# Antibody Fv variants against a Microthrixaceae PIN domain protein

The Fv covers a surface of short helices, loops and strand edges on a PIN domain-containing protein from Microthrixaceae. This patch combines nonpolar side chains, exposed backbone and several acidic residues. All structures and binding outcomes described here are computed, not measured.

Target: MRLLVDTHVWLWWLAGEPLSKKAADLVADPVNEVWLSSASVWEAAIKASLGKLDVPEGALDASLGFDELAIRWAHAEAVKELPLHHRDPFDRMIIAQAQVESMTIVTRDHQFDAYEVQLVAA

Starting Fv: VH: EVKLDETGGGLVQPGRPMKLSCVASGFSITSFIMNWVRQSPEKGLEWVAQILNKKFNFETYYSDSVKGRFTISRDDSKSSVYLQMNNLRAEDMGIYYCTSERLITDYWGQGTLVTVSA VL: DVVMTQTPLSLPVSLGDQASISCRSSQSITTSFGNHALHWYLQKPGQSPKLLIYKTSNRYSGVPDRFSGSGSGTDFTLKISRVEAEDLGVYFCSQESIGSRTFGGGTKLEIK

Computed backbone of the complex, before any changes:
Amino acid sequence: MRLLVDTHVWLWWLAGEPLSKKAADLVADPVNEVWLSSASVWEAAIKASLGKLDVPEGALDASLGFDELAIRWAHAEAVKELPLHHRDPFDRMIIAQAQVESMTIVTRDHQFDAYEVQLVAA
Amino acid sequence: EVKLDETGGGLVQPGRPMKLSCVASGFSITSFIMNWVRQSPEKGLEWVAQILNKKFNFETYYSDSVKGRFTISRDDSKSSVYLQMNNLRAEDMGIYYCTSERLITDYWGQGTLVTVSA
Amino acid sequence: DVVMTQTPLSLPVSLGDQASISCRSSQSITTSFGNHALHWYLQKPGQSPKLLIYKTSNRYSGVPDRFSGSGSGTDFTLKISRVEAEDLGVYFCSQESIGSRTFGGGTKLEIK
Repeated sequence: MRLLVDTHVWLWWLAGEPLSKKAADLVADPVNEVWLSSASVWEAAIKASLGKLDVPEGALDASLGFDELAIRWAHAEAVKELPLHHRDPFDRMIIAQAQVESMTIVTRDHQFDAYEVQLVAA
Repeated sequence: EVKLDETGGGLVQPGRPMKLSCVASGFSITSFIMNWVRQSPEKGLEWVAQILNKKFNFETYYSDSVKGRFTISRDDSKSSVYLQMNNLRAEDMGIYYCTSERLITDYWGQGTLVTVSA
Repeated sequence: DVVMTQTPLSLPVSLGDQASISCRSSQSITTSFGNHALHWYLQKPGQSPKLLIYKTSNRYSGVPDRFSGSGSGTDFTLKISRVEAEDLGVYFCSQESIGSRTFGGGTKLEIK
């Protein structure tokens, strides 16, 4: 499987919070890929600049086990075809990337249920 | 089947070189950090060397006990990791494990025995 | 370098007993994220070490819930609520960061 974690799952992993048994087993399986979107890093950076999130120095070094999913033109353009279920631009980018790249999103956010994308509950 | 297979161990005289190999099967090592860890009765488990993945430019790290004598390398196209050991000493004797790690993932091979004797 | 000290070195038990193993680091290993890269391994006779607990308290895939980890700063504990015969072996704690790993000296869990 090609797994794409959402922003909250990434931050929980940095903090050492447990994943669900299913998500942890999938992440632990070496045949699976585990990706982190640049959209998540961007969202965290904005929240940190606004004082709404404390992201300690070295977060990206601690994330070296993730494959980096860059935002490409195809991803950005695909956002326009998403249904308007919610307005968070970072979540919409992650959903669009998952659709274009055929990835499964690891998340606890039930708002993702409304989209045509594969999900694993974190 | 996912596994790591170490080869190249054996008997070697002090001061001589030896090269260990580790071949991964059943998964791609490209996203993984790879290590060598050794075990002896006297010192227990001792980390030896680490090589990062391509994203981090295959950066290498060594324990102080082997720095300057050992070289870790990898060839992802061959699913292989190597440990070149030069100027071997009695204290280098032990079982050498190849390990792979990524986030939660943790795999160890079965080890290859390195015996250093005159 | 961070030195990891385990106690006891040998832990004889009867089946069904609780077991508790201590690991102490020479300095605080709390990361800037508030977690601890402190892990526990079990090495059964004739086998390589296998991960049991990662980041202090998280059970690795396939590890029974009778194993639990706790601690912070410099002091960490692995507990086994009811020892089974398959739990015999040597337990190691470890601390890691990029380019550095250290292991405790091990604790041998054995039947009385």

Binder residues carry the prefix HC (heavy chain) or LC (light chain), and unprefixed residues belong to the target. Numbering is sequential along each chain. Each variant is built on, and compared with, the best design so far, called the incumbent.

## 1. LC T30L and LC N35A

The model suggests that LC T30L with LC N35A has little effect on binding, so the starting design remains the incumbent. Both lie in CDR-L1, where LC 30 makes no steady contact before or after. Alanine at LC 35 gives up the asparagine's hydrogen bond to the L14 backbone but still rests against A15, suggesting that this bond is dispensable.

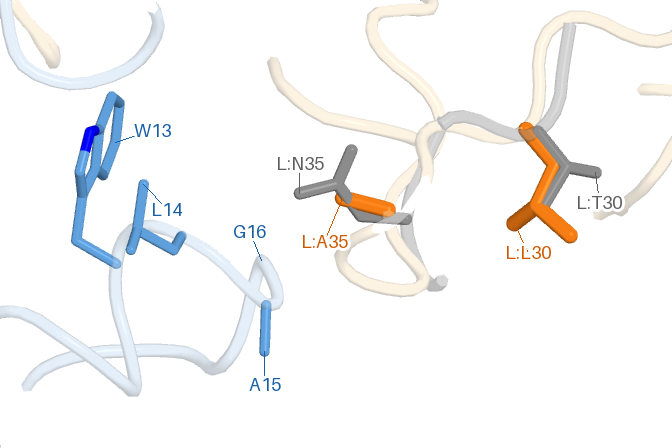
LC N35A and LC T30L near target W13, L14, A15 and G16, with old side chains gray, new ones orange and target residues blue. These views use one predicted model apiece and draw its polar contacts as dashes; the text counts only contacts that most of the models share.

## 2. HC I104V and LC S61G

HC I104V with LC S61G is predicted to be strongly affinity-reducing. In CDR-H3, the shorter valine keeps V27 and A28 but trades A24 for W13, while glycine in CDR-L2 has no hydroxyl to bond with D25. HC T105 also loses its hold on V27 and P30. Either edit may loosen the fit along this target helix.

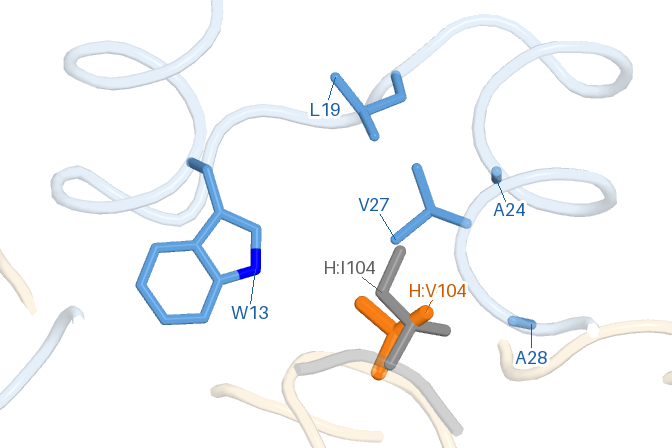
HC I104V beside target W13, A24, V27 and A28.

## 3. HC I33F and LC F33M

Relative to the incumbent, HC I33F with LC F33M makes the modelled interaction much weaker. HC 33, in CDR-H1, still meets L64, but the nearby HC N53 loses its bond to the L64 backbone, possibly through crowding by the ring. Methionine in CDR-L1 retains L14 and P56 while giving up G58, A59 and A62. The two effects cannot be separated here.

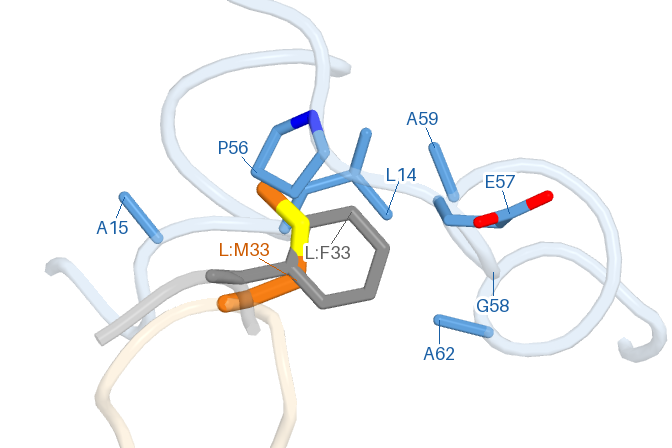
LC F33M with target L14, P56, G58, A59 and A62.

## 4. HC F56R, HC D106N and LC S32E

Together, HC F56R, HC D106N and LC S32E boost predicted affinity, and all are carried forward. Arginine in CDR-H2 preserves the phenylalanine's contact with L64 and adds a salt bridge to D61. In CDR-L1, glutamate lies against P56 and bonds to the G58 backbone, where serine only grazed the target. HC 106, in CDR-H3, makes no steady contact, although removing its negative charge may suit this acidic surface.

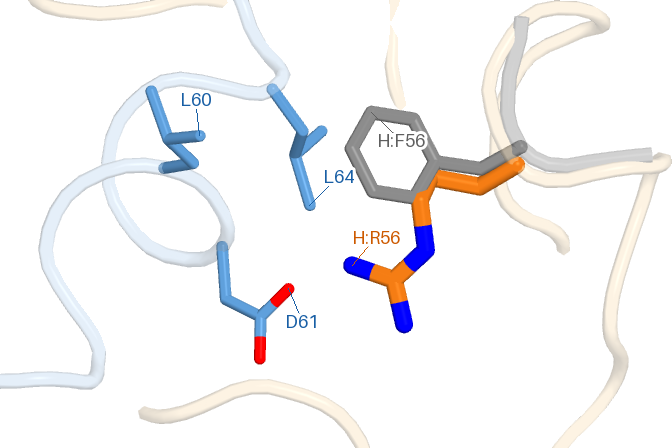
HC F56R beside target L60, D61 and L64.

## 5. LC N35A and LC T56A

The variant carrying LC N35A and LC T56A is expected to bind more tightly and becomes the incumbent. LC 35 again loses its bond to L14 and keeps A15, while LC 56, in CDR-L2, has no steady contact in either form. These contacts do not explain the gain. LC N35A also appeared in the neutral variant 1, so the partner edit or the changed background may matter.

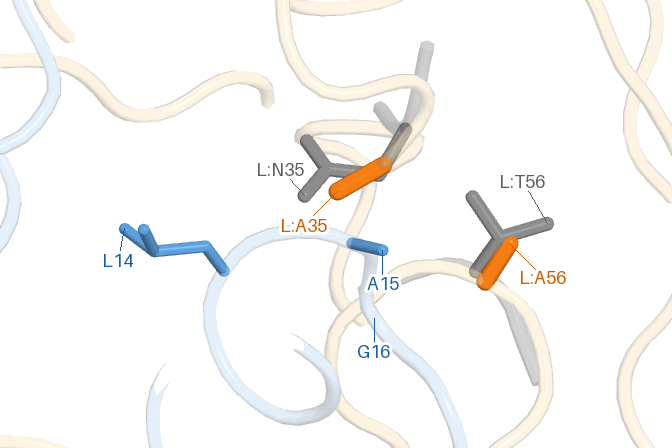
LC N35A and LC T56A, with target L14, A15 and G16.

## 6. HC F32M, HC N53V and HC R102V

According to the model, HC F32M, HC N53V and HC R102V together greatly diminish binding. Methionine in CDR-H1 still touches P30, but the valine side chains cannot donate hydrogen bonds. HC 53 in CDR-H2 loses the L64 backbone, and HC 102 in CDR-H3 loses the D29 and N32 backbone while keeping G65. Leaving this backbone unpaired is a plausible cost, as is losing the ring at P30.

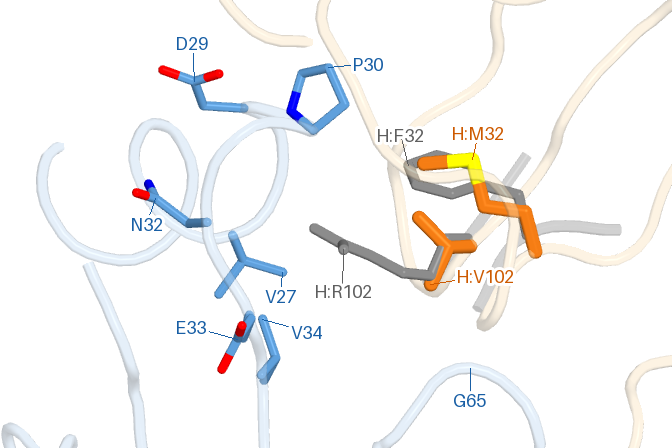
HC R102V and HC F32M with target D29, P30, N32 and G65.

## 7. HC L103P and LC E32S

HC L103P with LC E32S is computed to be affinity-reducing. The CDR-H3 leucine fills a hydrophobic site formed by W13, V27, V34, G65 and F66. Proline shifts toward S63 and L64, leaving V27 and V34, and HC I104 slips off A24 and A28. The restored LC serine still contacts P56, so a reshaped CDR-H3 seems the likelier cause.

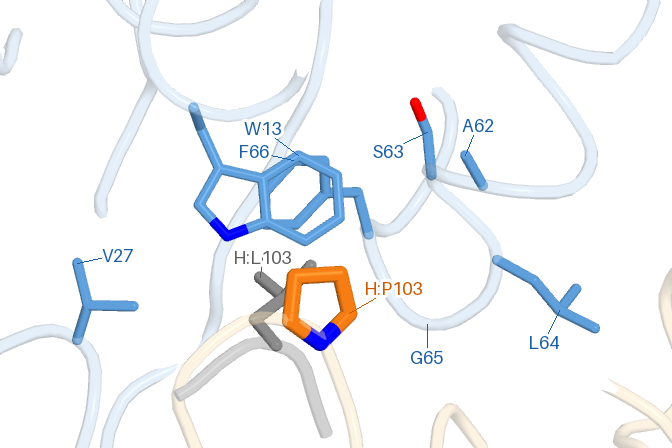
HC L103P among target W13, V27, S63, L64, G65 and F66.

## 8. HC F32G, HC L103F and LC F33Y

The combination of HC F32G, HC L103F and LC F33Y makes the predicted interaction far weaker than the incumbent's. Glycine abandons P30, and phenylalanine at HC 103 keeps most of the hydrophobic site but loses G65. The LC tyrosine exchanges contact with G58 for a bond to the A59 backbone. HC R102 also releases D29, so the deficit may center on the loop around P30.

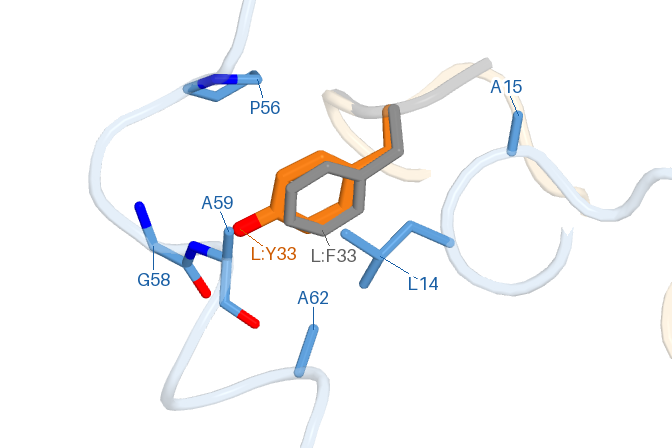
LC F33Y with target L14, P56, G58, A59 and A62.

## 9. HC R56E and LC S61Y

HC R56E with LC S61Y compromises predicted affinity. Glutamate still lies against L64, but the salt bridge is gone and a like charge now sits near D61. The tyrosine touches D25 without the serine's hydrogen bond. Both edits remove a polar partner from a target aspartate, and either could account for the decline.

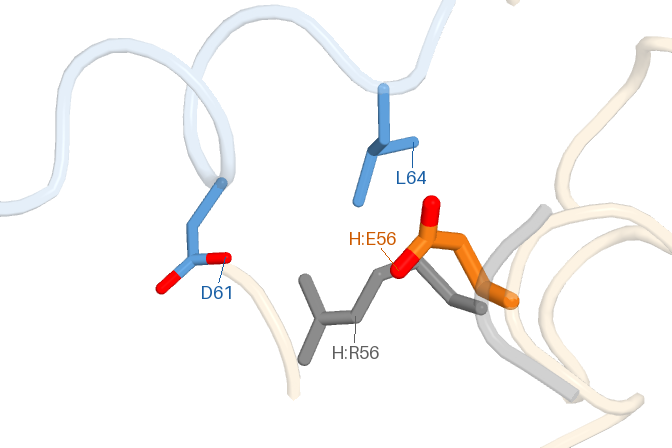
HC R56E beside target D61 and L64.

## 10. HC R102K, LC F33L and LC Y54F

With HC R102K, LC F33L and LC Y54F, the variant is expected to bind much more weakly than the incumbent. Lysine keeps N32 and G65 but not the bond to D29. Leucine retains L14 and P56 and reaches A15, but leaves G58, A59 and A62. The framework residue LC 54 loses its hydroxyl and its marginal contact with A24. No single loss can be blamed.

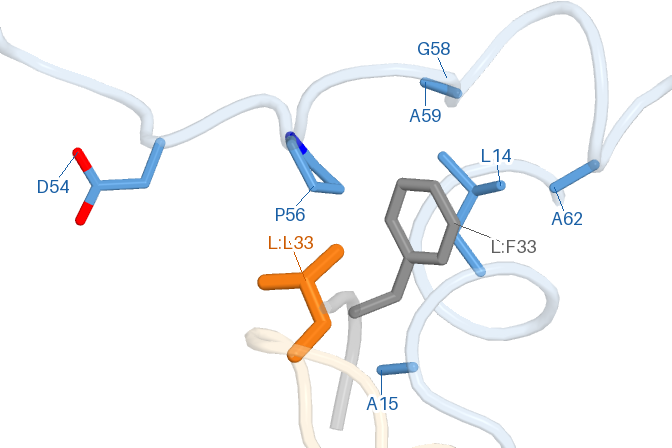
LC F33L with target L14, A15, P56, G58, A59 and A62.

## 11. HC F32D and LC Y54L

From the model's output, HC F32D with LC Y54L likely diminishes binding by a large margin. Aspartate offers no nonpolar face for the P30 ring, and that contact disappears. LC 54 again withdraws from A24, and the HC R102 bond moves from D29 to P30. Both edited positions have featured in earlier losses, so either may be responsible.

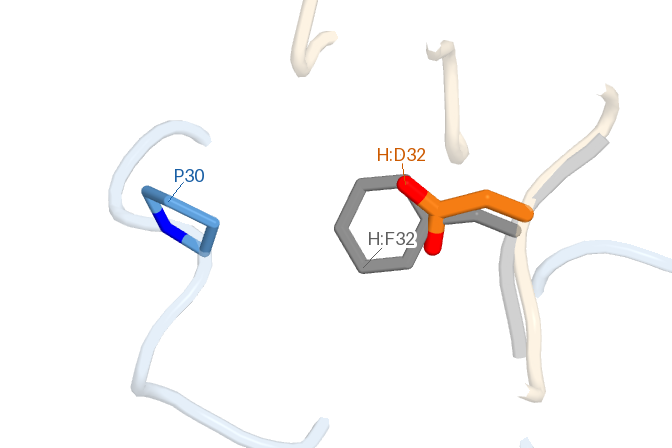
HC F32D near target P30.

## 12. HC F27Y, HC N53Q and HC R102K

The set HC F27Y, HC N53Q and HC R102K is predicted to be roughly affinity-neutral and is not retained. Tyrosine in CDR-H1 keeps a ring on P30, and glutamine keeps the bond to the L64 backbone. Lysine holds N32 and G65 but loses D29, while HC S31 gains a bond to D67. Preserved chemistry probably explains the tolerance, which makes lysine an unlikely sole cause of the loss in variant 10.

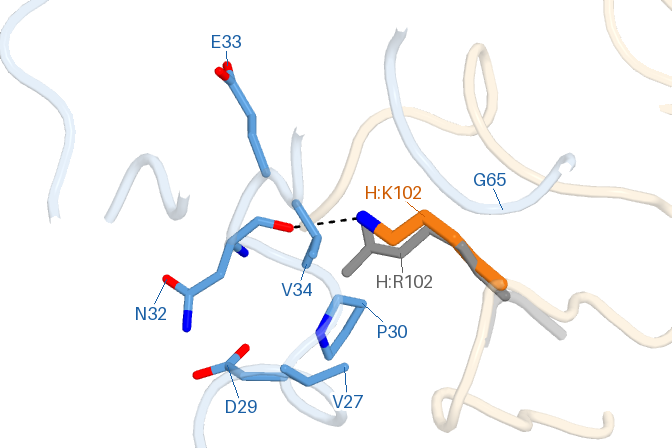
HC R102K with target D29, N32 and G65.

## 13. HC T105G, HC Y107W and LC F33M

HC T105G, HC Y107W and LC F33M leave the modelled interaction about as strong as that of the incumbent, which stays. In CDR-H3, glycine loses P30 and the backbone bonds to V27 and A28, while tryptophan maintains an aromatic contact with P30. Methionine again keeps only L14 and P56. New contacts from LC K55 to W13 and from LC I98 to D61 may compensate. The result casts suspicion on HC I33F in variant 3.

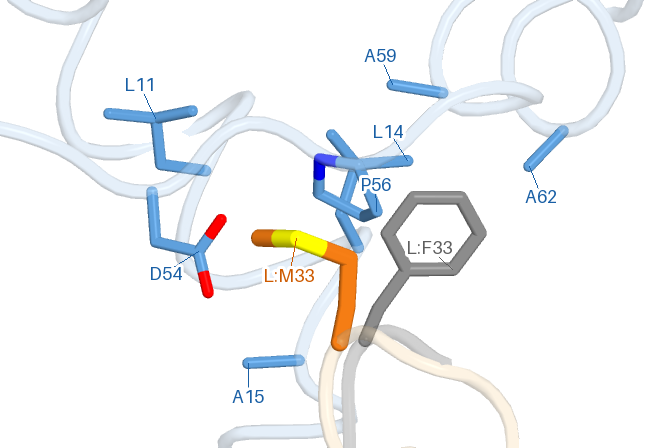
LC F33M with target L14, P56, A59 and A62.

## 14. LC T31K and LC Y54H

The edits LC T31K and LC Y54H lower computed affinity. LC 31, in CDR-L1, loses a faint contact with L14, LC 54 loses one with A24, and LC F33 leaves G58. Such small changes explain little, although LC Y54 may help support the binding loops.

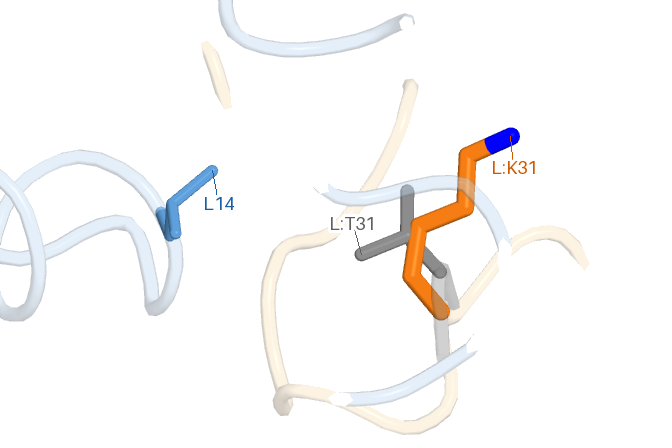
LC T31K near target L14.

## 15. HC N53R, HC R102K and LC Y60W

The variant with HC N53R, HC R102K and LC Y60W is predicted to bind far more weakly. Arginine keeps the L64 bond and adds a bond to the F66 backbone and a salt bridge to D67. Tryptophan in CDR-L2 sits more closely on A28, and lysine behaves as in variant 12. However, HC I33 and LC I98 both leave L64, so the bulkier residues may gain contacts at the expense of overall fit.

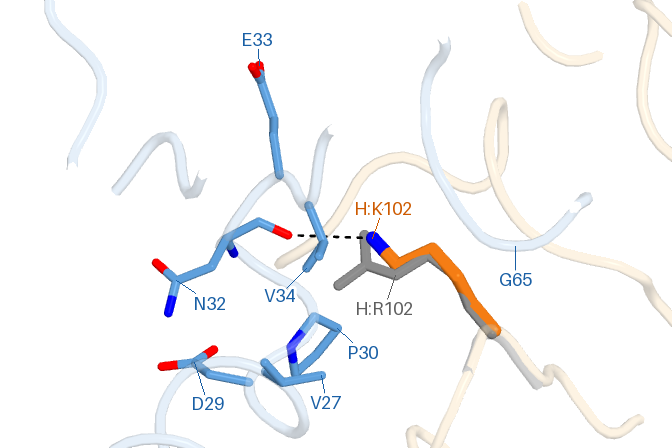
HC R102K beside target D29, N32 and G65.

## 16. HC M34F and LC S97L

The model indicates that HC M34F with LC S97L enhances binding, and both enter the incumbent. Neither position, in CDR-H1 and CDR-L3 respectively, has steady target contact, so the effect is presumably indirect. HC L52 now meets L64 as LC I98 leaves it, and HC K55 forms a salt bridge with E68. HC R56 exchanges its D61 salt bridge for a bond to that residue's backbone.

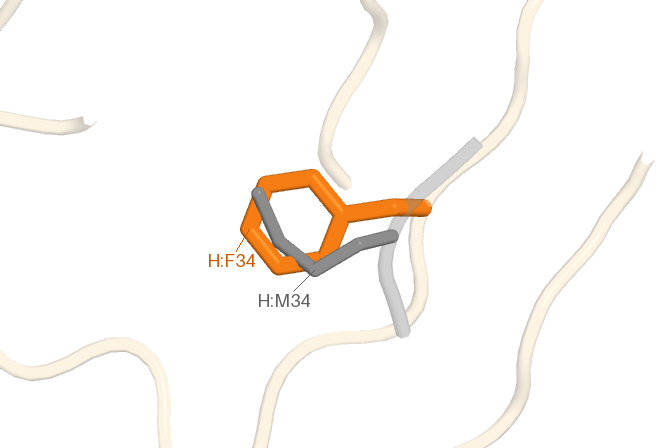
HC M34F, with no target residue close enough to be drawn.

## 17. HC F27N, LC Y54F and LC Y60F

HC F27N, LC Y54F and LC Y60F are jointly predicted to be strongly affinity-reducing and are not kept. Asparagine still touches P30 and bonds to its backbone, but lacks an aromatic face. LC 54 loses A24, LC 60 still only brushes A28, and the salt bridge from HC K55 to E68 disappears. The missing ring or either missing hydroxyl could contribute.

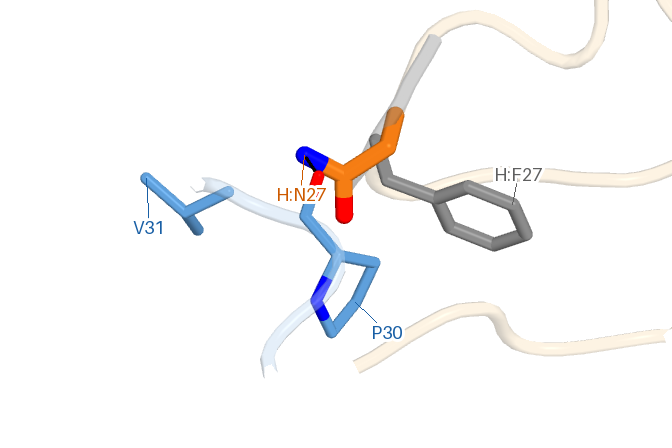
HC F27N beside target P30 and V31.

## The best design and what the target favors

Variant 16 is the overall best, with a confidently modelled interface and far better predicted binding than the start. It carries HC M34F, HC F56R, HC D106N, LC S32E, LC N35A, LC T56A and LC S97L.

Final Fv: VH: EVKLDETGGGLVQPGRPMKLSCVASGFSITSFIFNWVRQSPEKGLEWVAQILNKKRNFETYYSDSVKGRFTISRDDSKSSVYLQMNNLRAEDMGIYYCTSERLITNYWGQGTLVTVSA VL: DVVMTQTPLSLPVSLGDQASISCRSSQSITTEFGAHALHWYLQKPGQSPKLLIYKASNRYSGVPDRFSGSGSGTDFTLKISRVEAEDLGVYFCSQELIGSRTFGGGTKLEIK

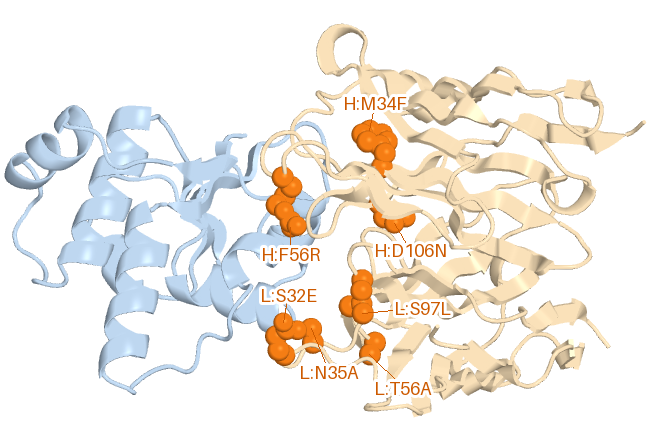
The final complex, with the target pale blue, the binder pale orange and side chains that differ from the start shown as orange spheres.

Because every variant combines edits, preferences at individual positions are inferences. The predictions favor an aliphatic core, with HC L103 in the site lined by W13, V27, V34 and F66, and HC I104 against A24, V27 and A28. They favor aromatic rings around P30, namely phenylalanine at HC 32, phenylalanine or tyrosine at HC 27, and tyrosine or tryptophan at HC 107. LC 33 covers L14 and P56 best supported by phenylalanine, although methionine is tolerated in one combination.

Exposed target backbone appears to suit hydrogen-bond donors, with an amide at HC 53 and arginine or possibly lysine at HC 102. The acidic rim is matched by HC K55 near E68, HC R56 near D61 and LC S61 at D25. Larger hydrophobic residues at HC 34 and LC 97 are favored as a pair, despite lying outside the interface.

The predictions argue against proline at HC 103, an acid at HC 56 and extra bulk near L64 at HC 33 or HC 53. They also discourage replacing HC F32, LC Y54 or LC S61, since every variant that does so is predicted to bind more weakly.